Interviewer: The target is arabinose 5-phosphate isomerase KdsD: MKTLKQILDSKGGVLATVAPDDSVFKALQVMAERNVGAVLVVDQNRLLGIFSERDYARKVSLLDKSSRDTQVCEIMSNKVLYVTPDQTVDECMAIMTERHFRHLPVLNEQHELLGIVSIGDVVKETISEQQFIIQQMEKYIAG

The starting design is a 67-residue minibinder: QSFYEWLFSDDDGEYYRNLFEEQKNSPLFKRIGKLFKKKIKEEKDPDRKKELEQLFAMFKRIVNQLQ

Computed backbone of the complex, before any changes:
Amino acid sequence: MKTLKQILDSKGGVLATVAPDDSVFKALQVMAERNVGAVLVVDQNRLLGIFSERDYARKVSLLDKSSRDTQVCEIMSNKVLYVTPDQTVDECMAIMTERHFRHLPVLNEQHELLGIVSIGDVVKETISEQQFIIQQMEKYIAG
Amino acid sequence: QSFYEWLFSDDDGEYYRNLFEEQKNSPLFKRIGKLFKKKIKEEKDPDRKKELEQLFAMFKRIVNQLQ
């Protein structure tokens, strides 16, 4: 099973972040530009929270708030649980399941933000690993 | 609550369920299932045949784990 570092390396791309006083609209723009379902809320290299499309739907849209007039800090998830690059996809999956999180930031030992792992990333890796195992079985029985 | 029970219970659950169903029914999984059945049927050595049957059971568990 791959590590979270390997997942981040295969994804590539620029980290999707916003400031706490940025509008929800700005956060949605960043999500669209980066083709991601969540952004990290950062202030002076400190991870403050996470804001997702689900947060928008449930905390902004359903509450009839304006995305242009609402700041991310007002509605973001400020209990930030993180994972490390040396943890496995299985460990990440267990955390997501237990805590009902669909996105987890990845921080190294120096607390530097390396990226974000989504539930979609985990599902993609699960499918890939199953394909790999099944192909190894094919080689064994054919050979 | 398992990961898959949690994953499939939400608004995006149908999308992920369909994705796993497509994988389960893929040409790869179907081809390898047929190969297992052929190799087991052709095997004359009882010990090797039992080994192949055990491996086939593992294959089926992997395929069905997504349901």

Where do they meet?

Designer: Everything I say about structure and binding is computed, not measured. Binder helices 1 and 2 cover a largely hydrophobic target patch around Met96, Ile119, Val123 and Ile127, and the loop between them faces target Arg54, Arg58 and Arg102. Binder helices 3 and 4 flank the target helix carrying Ile134, Met137 and Ile141. This design is our first baseline.

Interviewer: True or false: Gln23Arg with Arg31Gly weakens the binder.

Designer: False; predicted binding barely shifts. In helix 2, Arg23 stays against target Ile127, while the hydrogen bond moves from target Gln131 to Gln130. In helix 3, glycine gives up the salt bridge to target Glu138, a loss that seems minor or compensated.

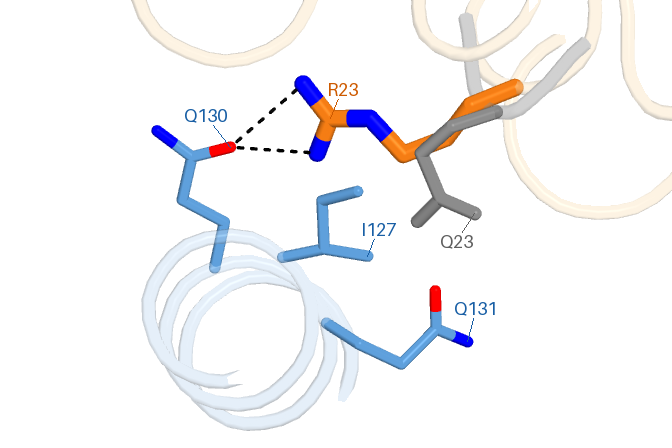
Gln23Arg beside target Ile127, Gln130 and Gln131, with the old side chain gray, the new one orange and target residues blue. Dashes in these pictures mark polar contacts in a single prediction; the description keeps to bonds found in a majority of the models.

Interviewer: Describe the effect of Leu7Tyr.

Designer: Decline, and a large one in the predictions. Leu7 in helix 1 rests on target Ile119 and Val123, whereas the mutant cannot be placed reliably. Tyrosine is probably too bulky there.

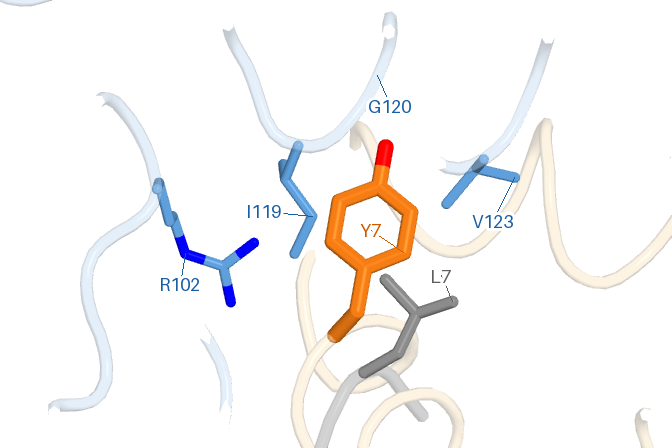
Leu7Tyr beside target Ile119, Gly120 and Val123.

Interviewer: True or false: Met58Phe strengthens binding.

Designer: False; modelled binding is essentially unchanged. Either side chain reaches from helix 4 to target Met137, suggesting that this hydrophobic contact tolerates different shapes.

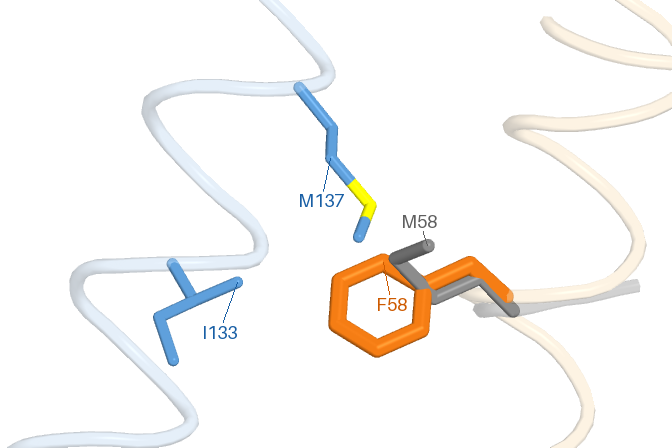
Met58Phe beside target Ile133 and Met137.

Interviewer: Does Trp6Asn make a weaker binder?

Designer: Yes, it is predicted to be far weaker. The helix 1 tryptophan spans target Met96, Thr97, His100, Phe101, Arg102 and Ile119. Small, polar asparagine presumably cannot cover that surface, and the mutant's docking is uncertain.

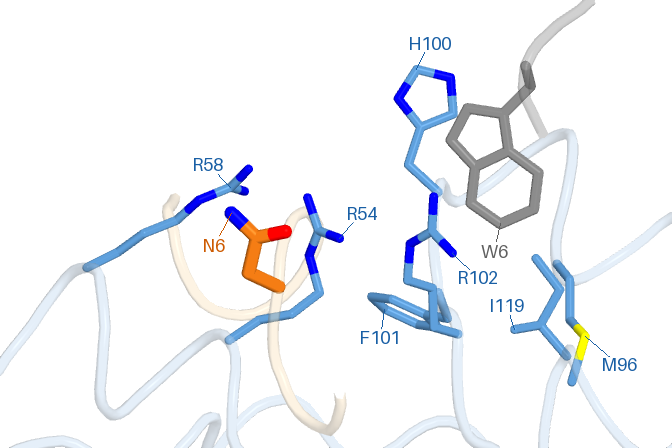
Trp6Asn laid onto the baseline pose, near target Met96, His100, Phe101 and Ile119.

Interviewer: A verdict on the effect of Arg48Val?

Designer: None, to judge by the predictions. Arg48 in helix 4 lies against target Tyr140 and hydrogen bonds to it. The shorter valine makes no lasting contact, so that interaction looks dispensable.

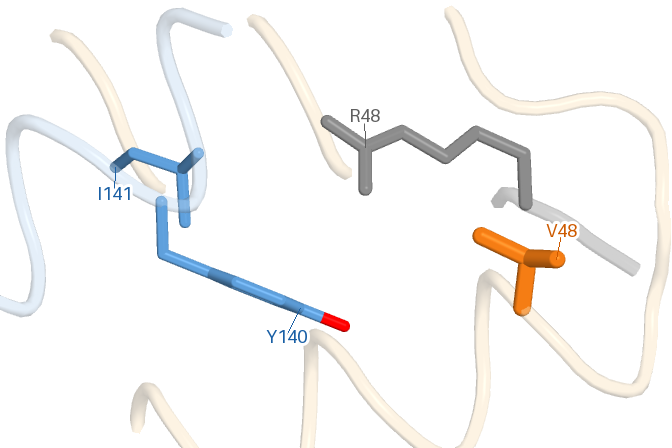
Arg48Val beside target Tyr140 and Ile141.

Interviewer: True or false: Tyr16Asp strengthens binding.

Designer: False; computed binding gets much weaker. Tyr16 in helix 2 covers target Gly120 and Val123, and with aspartate no dependable arrangement emerges. Replacing a ring with a charge against nonpolar surface is probably costly.

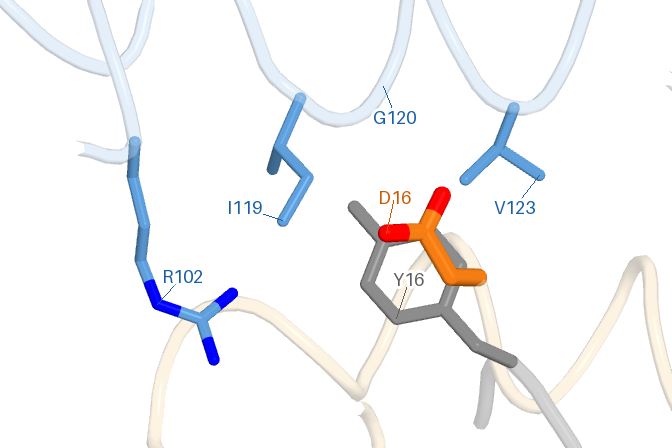
Tyr16Asp laid onto the baseline pose, near target Ile119, Gly120 and Val123.

Interviewer: Does Phe59Met weaken binding?

Designer: No, predicted binding hardly moves. Flexible, hydrophobic methionine preserves the ring's contacts from helix 4 to target Ile134 and Met137.

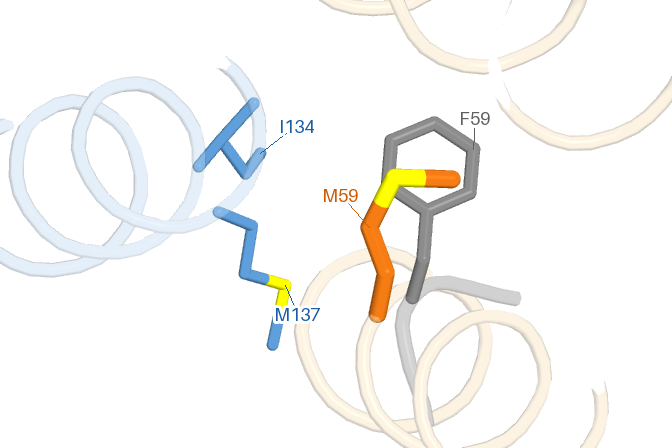
Phe59Met beside target Ile134 and Met137.

Interviewer: Sum up Leu7Phe with Asp12Tyr.

Designer: A steep predicted decline. Leu7 sat on target Ile119 and Val123, and loop residue Asp12 only grazed target Arg102; the mutant's contacts are too uncertain to read. Crowding by a ring at position 7 would fit Leu7Tyr too, but losing a negative charge near the arginines may contribute.

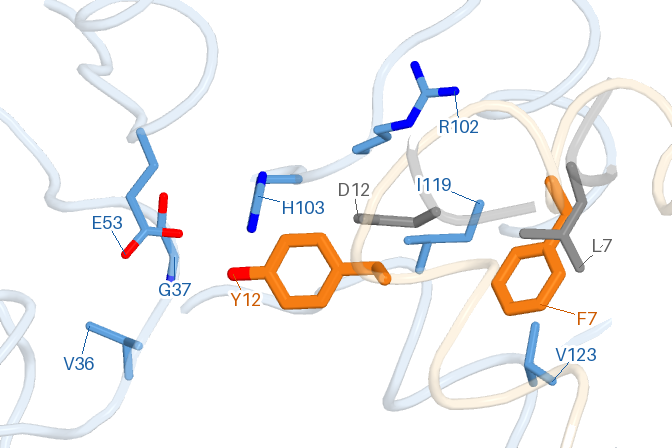
Leu7Phe and Asp12Tyr beside target Arg102, Ile119 and Val123.

Interviewer: True or false: Gln1His with Glu51Trp strengthens binding.

Designer: False; expected binding stays about level. The binder's first residue only brushes target Thr97 either way. In helix 4, tryptophan replaces a hydrogen bond to target Tyr140 with packing against it, perhaps an even trade.

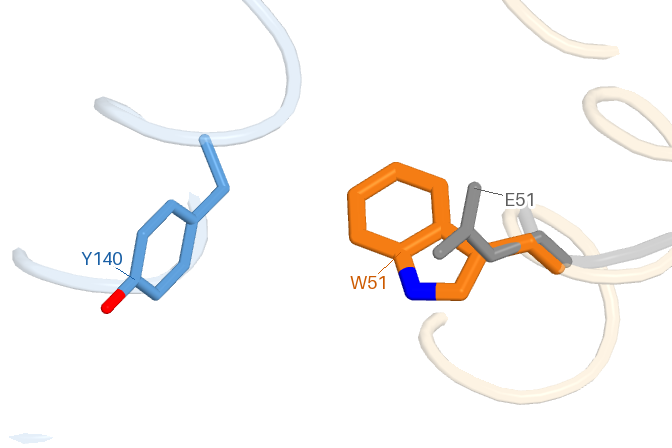
Glu51Trp beside target Tyr140.

Interviewer: True or false: Asp10Glu makes a weaker binder.

Designer: False, it is predicted to bind more strongly and becomes the baseline. In the loop, Asp10 forms salt bridges with target Arg54, Arg58 and Arg102, while Glu10 keeps only the one to Arg102. Helix 1 gains contacts with target Met93 and Met96 but loses some with Ile119 and Val123. The longer side chain may let that helix settle differently, though the contacts don't clearly explain the gain.

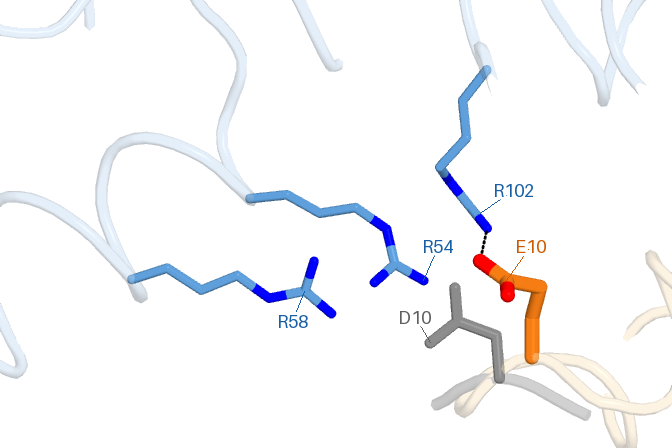
Asp10Glu beside target Arg54, Arg58 and Arg102.

Interviewer: With Glu10 kept, what is the effect of Gln23His?

Designer: Negligible, as modelled. Histidine touches target Ile127 and Gln131 as glutamine does, but hydrogen bonds to Gln130 instead of Gln131. Several polar side chains seem to suit this position.

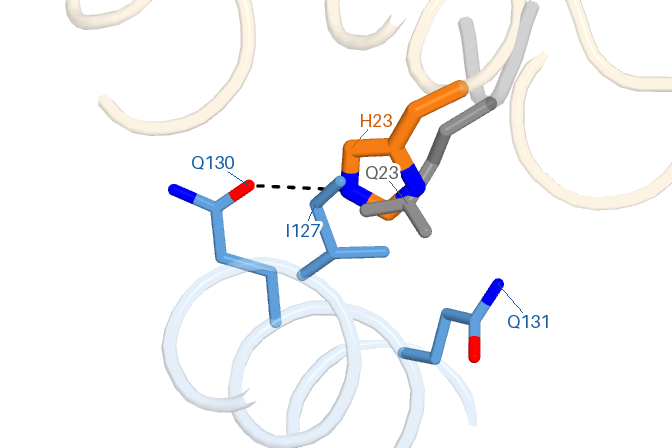
Gln23His beside target Ile127, Gln130 and Gln131.

Interviewer: Does Trp6Phe with Ile32Val strengthen binding?

Designer: No, predicted binding is much the same. Phe6 loses target Arg102 but retains Met96, Thr97, His100 and Ile119, so a smaller ring apparently serves here. In helix 3, Val32 keeps isoleucine's contacts with target Ile134 and Glu138. Neither mutation is carried forward from this mutant.

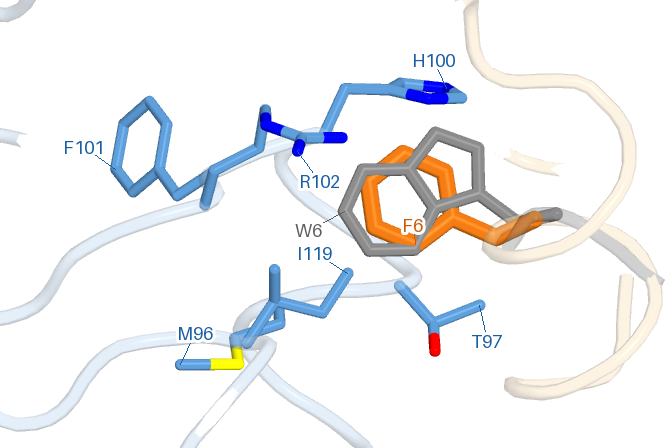
Trp6Phe beside target Met96, Thr97, His100 and Ile119.

Interviewer: True or false: Ser2Gln with Trp6Met weakens binding.

Designer: True, and the computed loss is large. Binder position 2 just skims target Thr97 either way. Met6 holds target Met96 and Thr97 but loses His100, Arg102 and Ile119, and loop salt bridges to target Arg54 and Arg102 disappear. The missing ring is the likelier cause, although it isn't isolated.

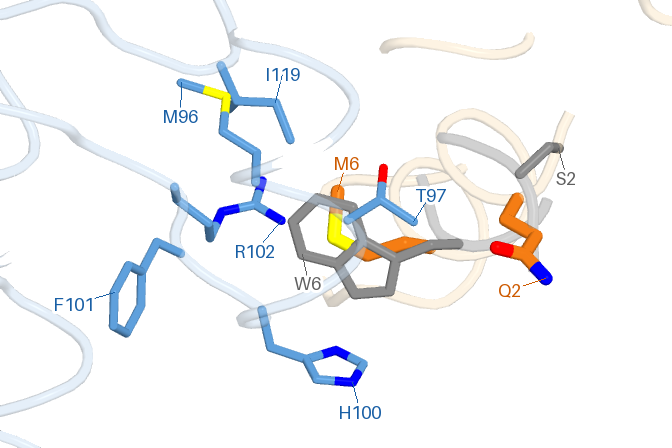
Trp6Met and Ser2Gln beside target Met96, Thr97, His100 and Arg102.

Interviewer: A verdict on Phe29Tyr with Ile32Val?

Designer: Improvement, by prediction, so both join Glu10 in the baseline. In helix 3, Phe29 lay against target Gln131 and Ile134, whereas the more polar Tyr29 scarcely reaches Ile134. Val32 still meets target Ile134 and Glu138. Binder Phe20 gains target Gln130, and binder Leu28 gains target Ile134, so repacking nearby may be the benefit. Neither mutation can take sole credit.

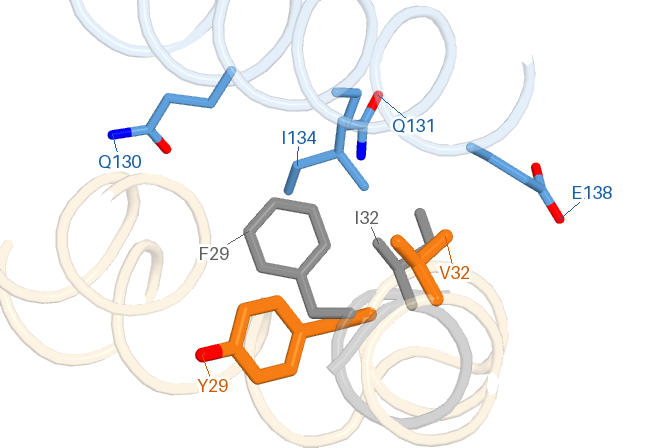
Ile32Val and Phe29Tyr beside target Gln131, Ile134 and Glu138.

Interviewer: True or false: Trp6Phe with Leu66Phe strengthens binding.

Designer: False; modelled binding gets weaker. Both rings at position 6 contact target Met96, Thr97, His100 and Ile119, and position 66, near the binder's end, only grazes target Gln130 either way. Binder Tyr4 loses a hydrogen bond to target Thr126. Trp6Phe was tolerated earlier, but in a different background, so the cause is unresolved.

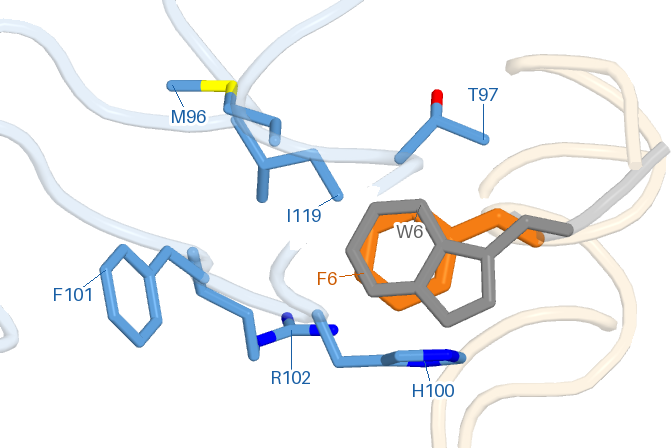
Trp6Phe near target Met96, His100, Arg102 and Ile119.

Interviewer: Does Leu19Ile with Leu66Lys make a weaker binder?

Designer: Yes, predicted binding falls. Leu19 in helix 2 brushes target Val123 and Ile127, and isoleucine only Ile127. Lys66 loses leucine's faint contact with target Thr126 and Gln130, and binder Tyr4 again loses its hydrogen bond. Isoleucine's lower helix preference or lysine's charge could be disturbing the packing indirectly.

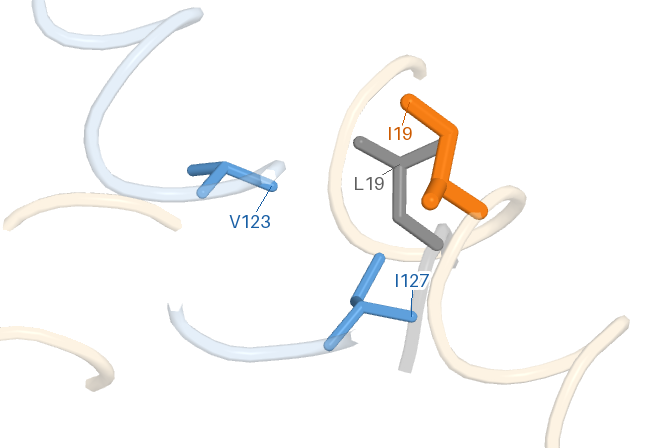
Leu19Ile beside target Val123 and Ile127.

Interviewer: Which design ranks highest overall?

Designer: The one carrying Asp10Glu, Phe29Tyr and Ile32Val, predicted to bind far better than the start: QSFYEWLFSEDDGEYYRNLFEEQKNSPLYKRVGKLFKKKIKEEKDPDRKKELEQLFAMFKRIVNQLQ

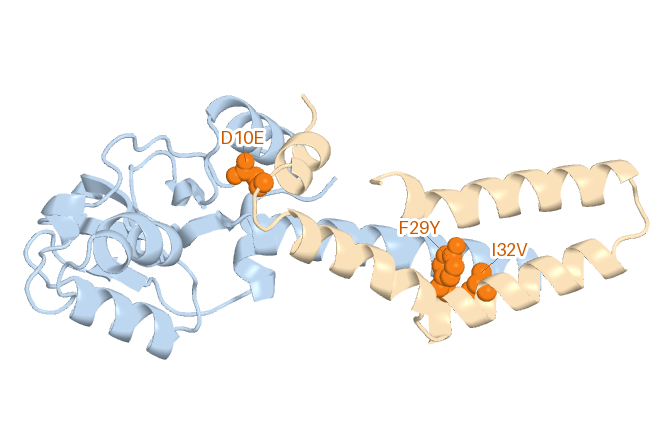
The final complex, with the target pale blue, the binder pale orange, and the Asp10Glu, Phe29Tyr and Ile32Val side chains as orange spheres.

Interviewer: What does this target want from a binder?

Designer: The predictions favor an aromatic ring at binder position 6, most safely tryptophan, with Leu7 and Tyr16 covering the target surface around Ile119 and Val123. They favor an acidic loop of Glu10, Asp11 and Asp12 facing the target's arginines. Along target Ile134, Met137 and Ile141, they favor hydrophobic packing from helices 3 and 4, with Tyr29 and Val32 taken together.

Binder positions 23, 48, 58 and 59 appear to allow some variety. The changes to avoid are losing the ring at 6, adding one at 7 and placing aspartate at 16. Replacing Leu66 also deserves caution, since both mutants that do so fare worse, though each carries a second mutation.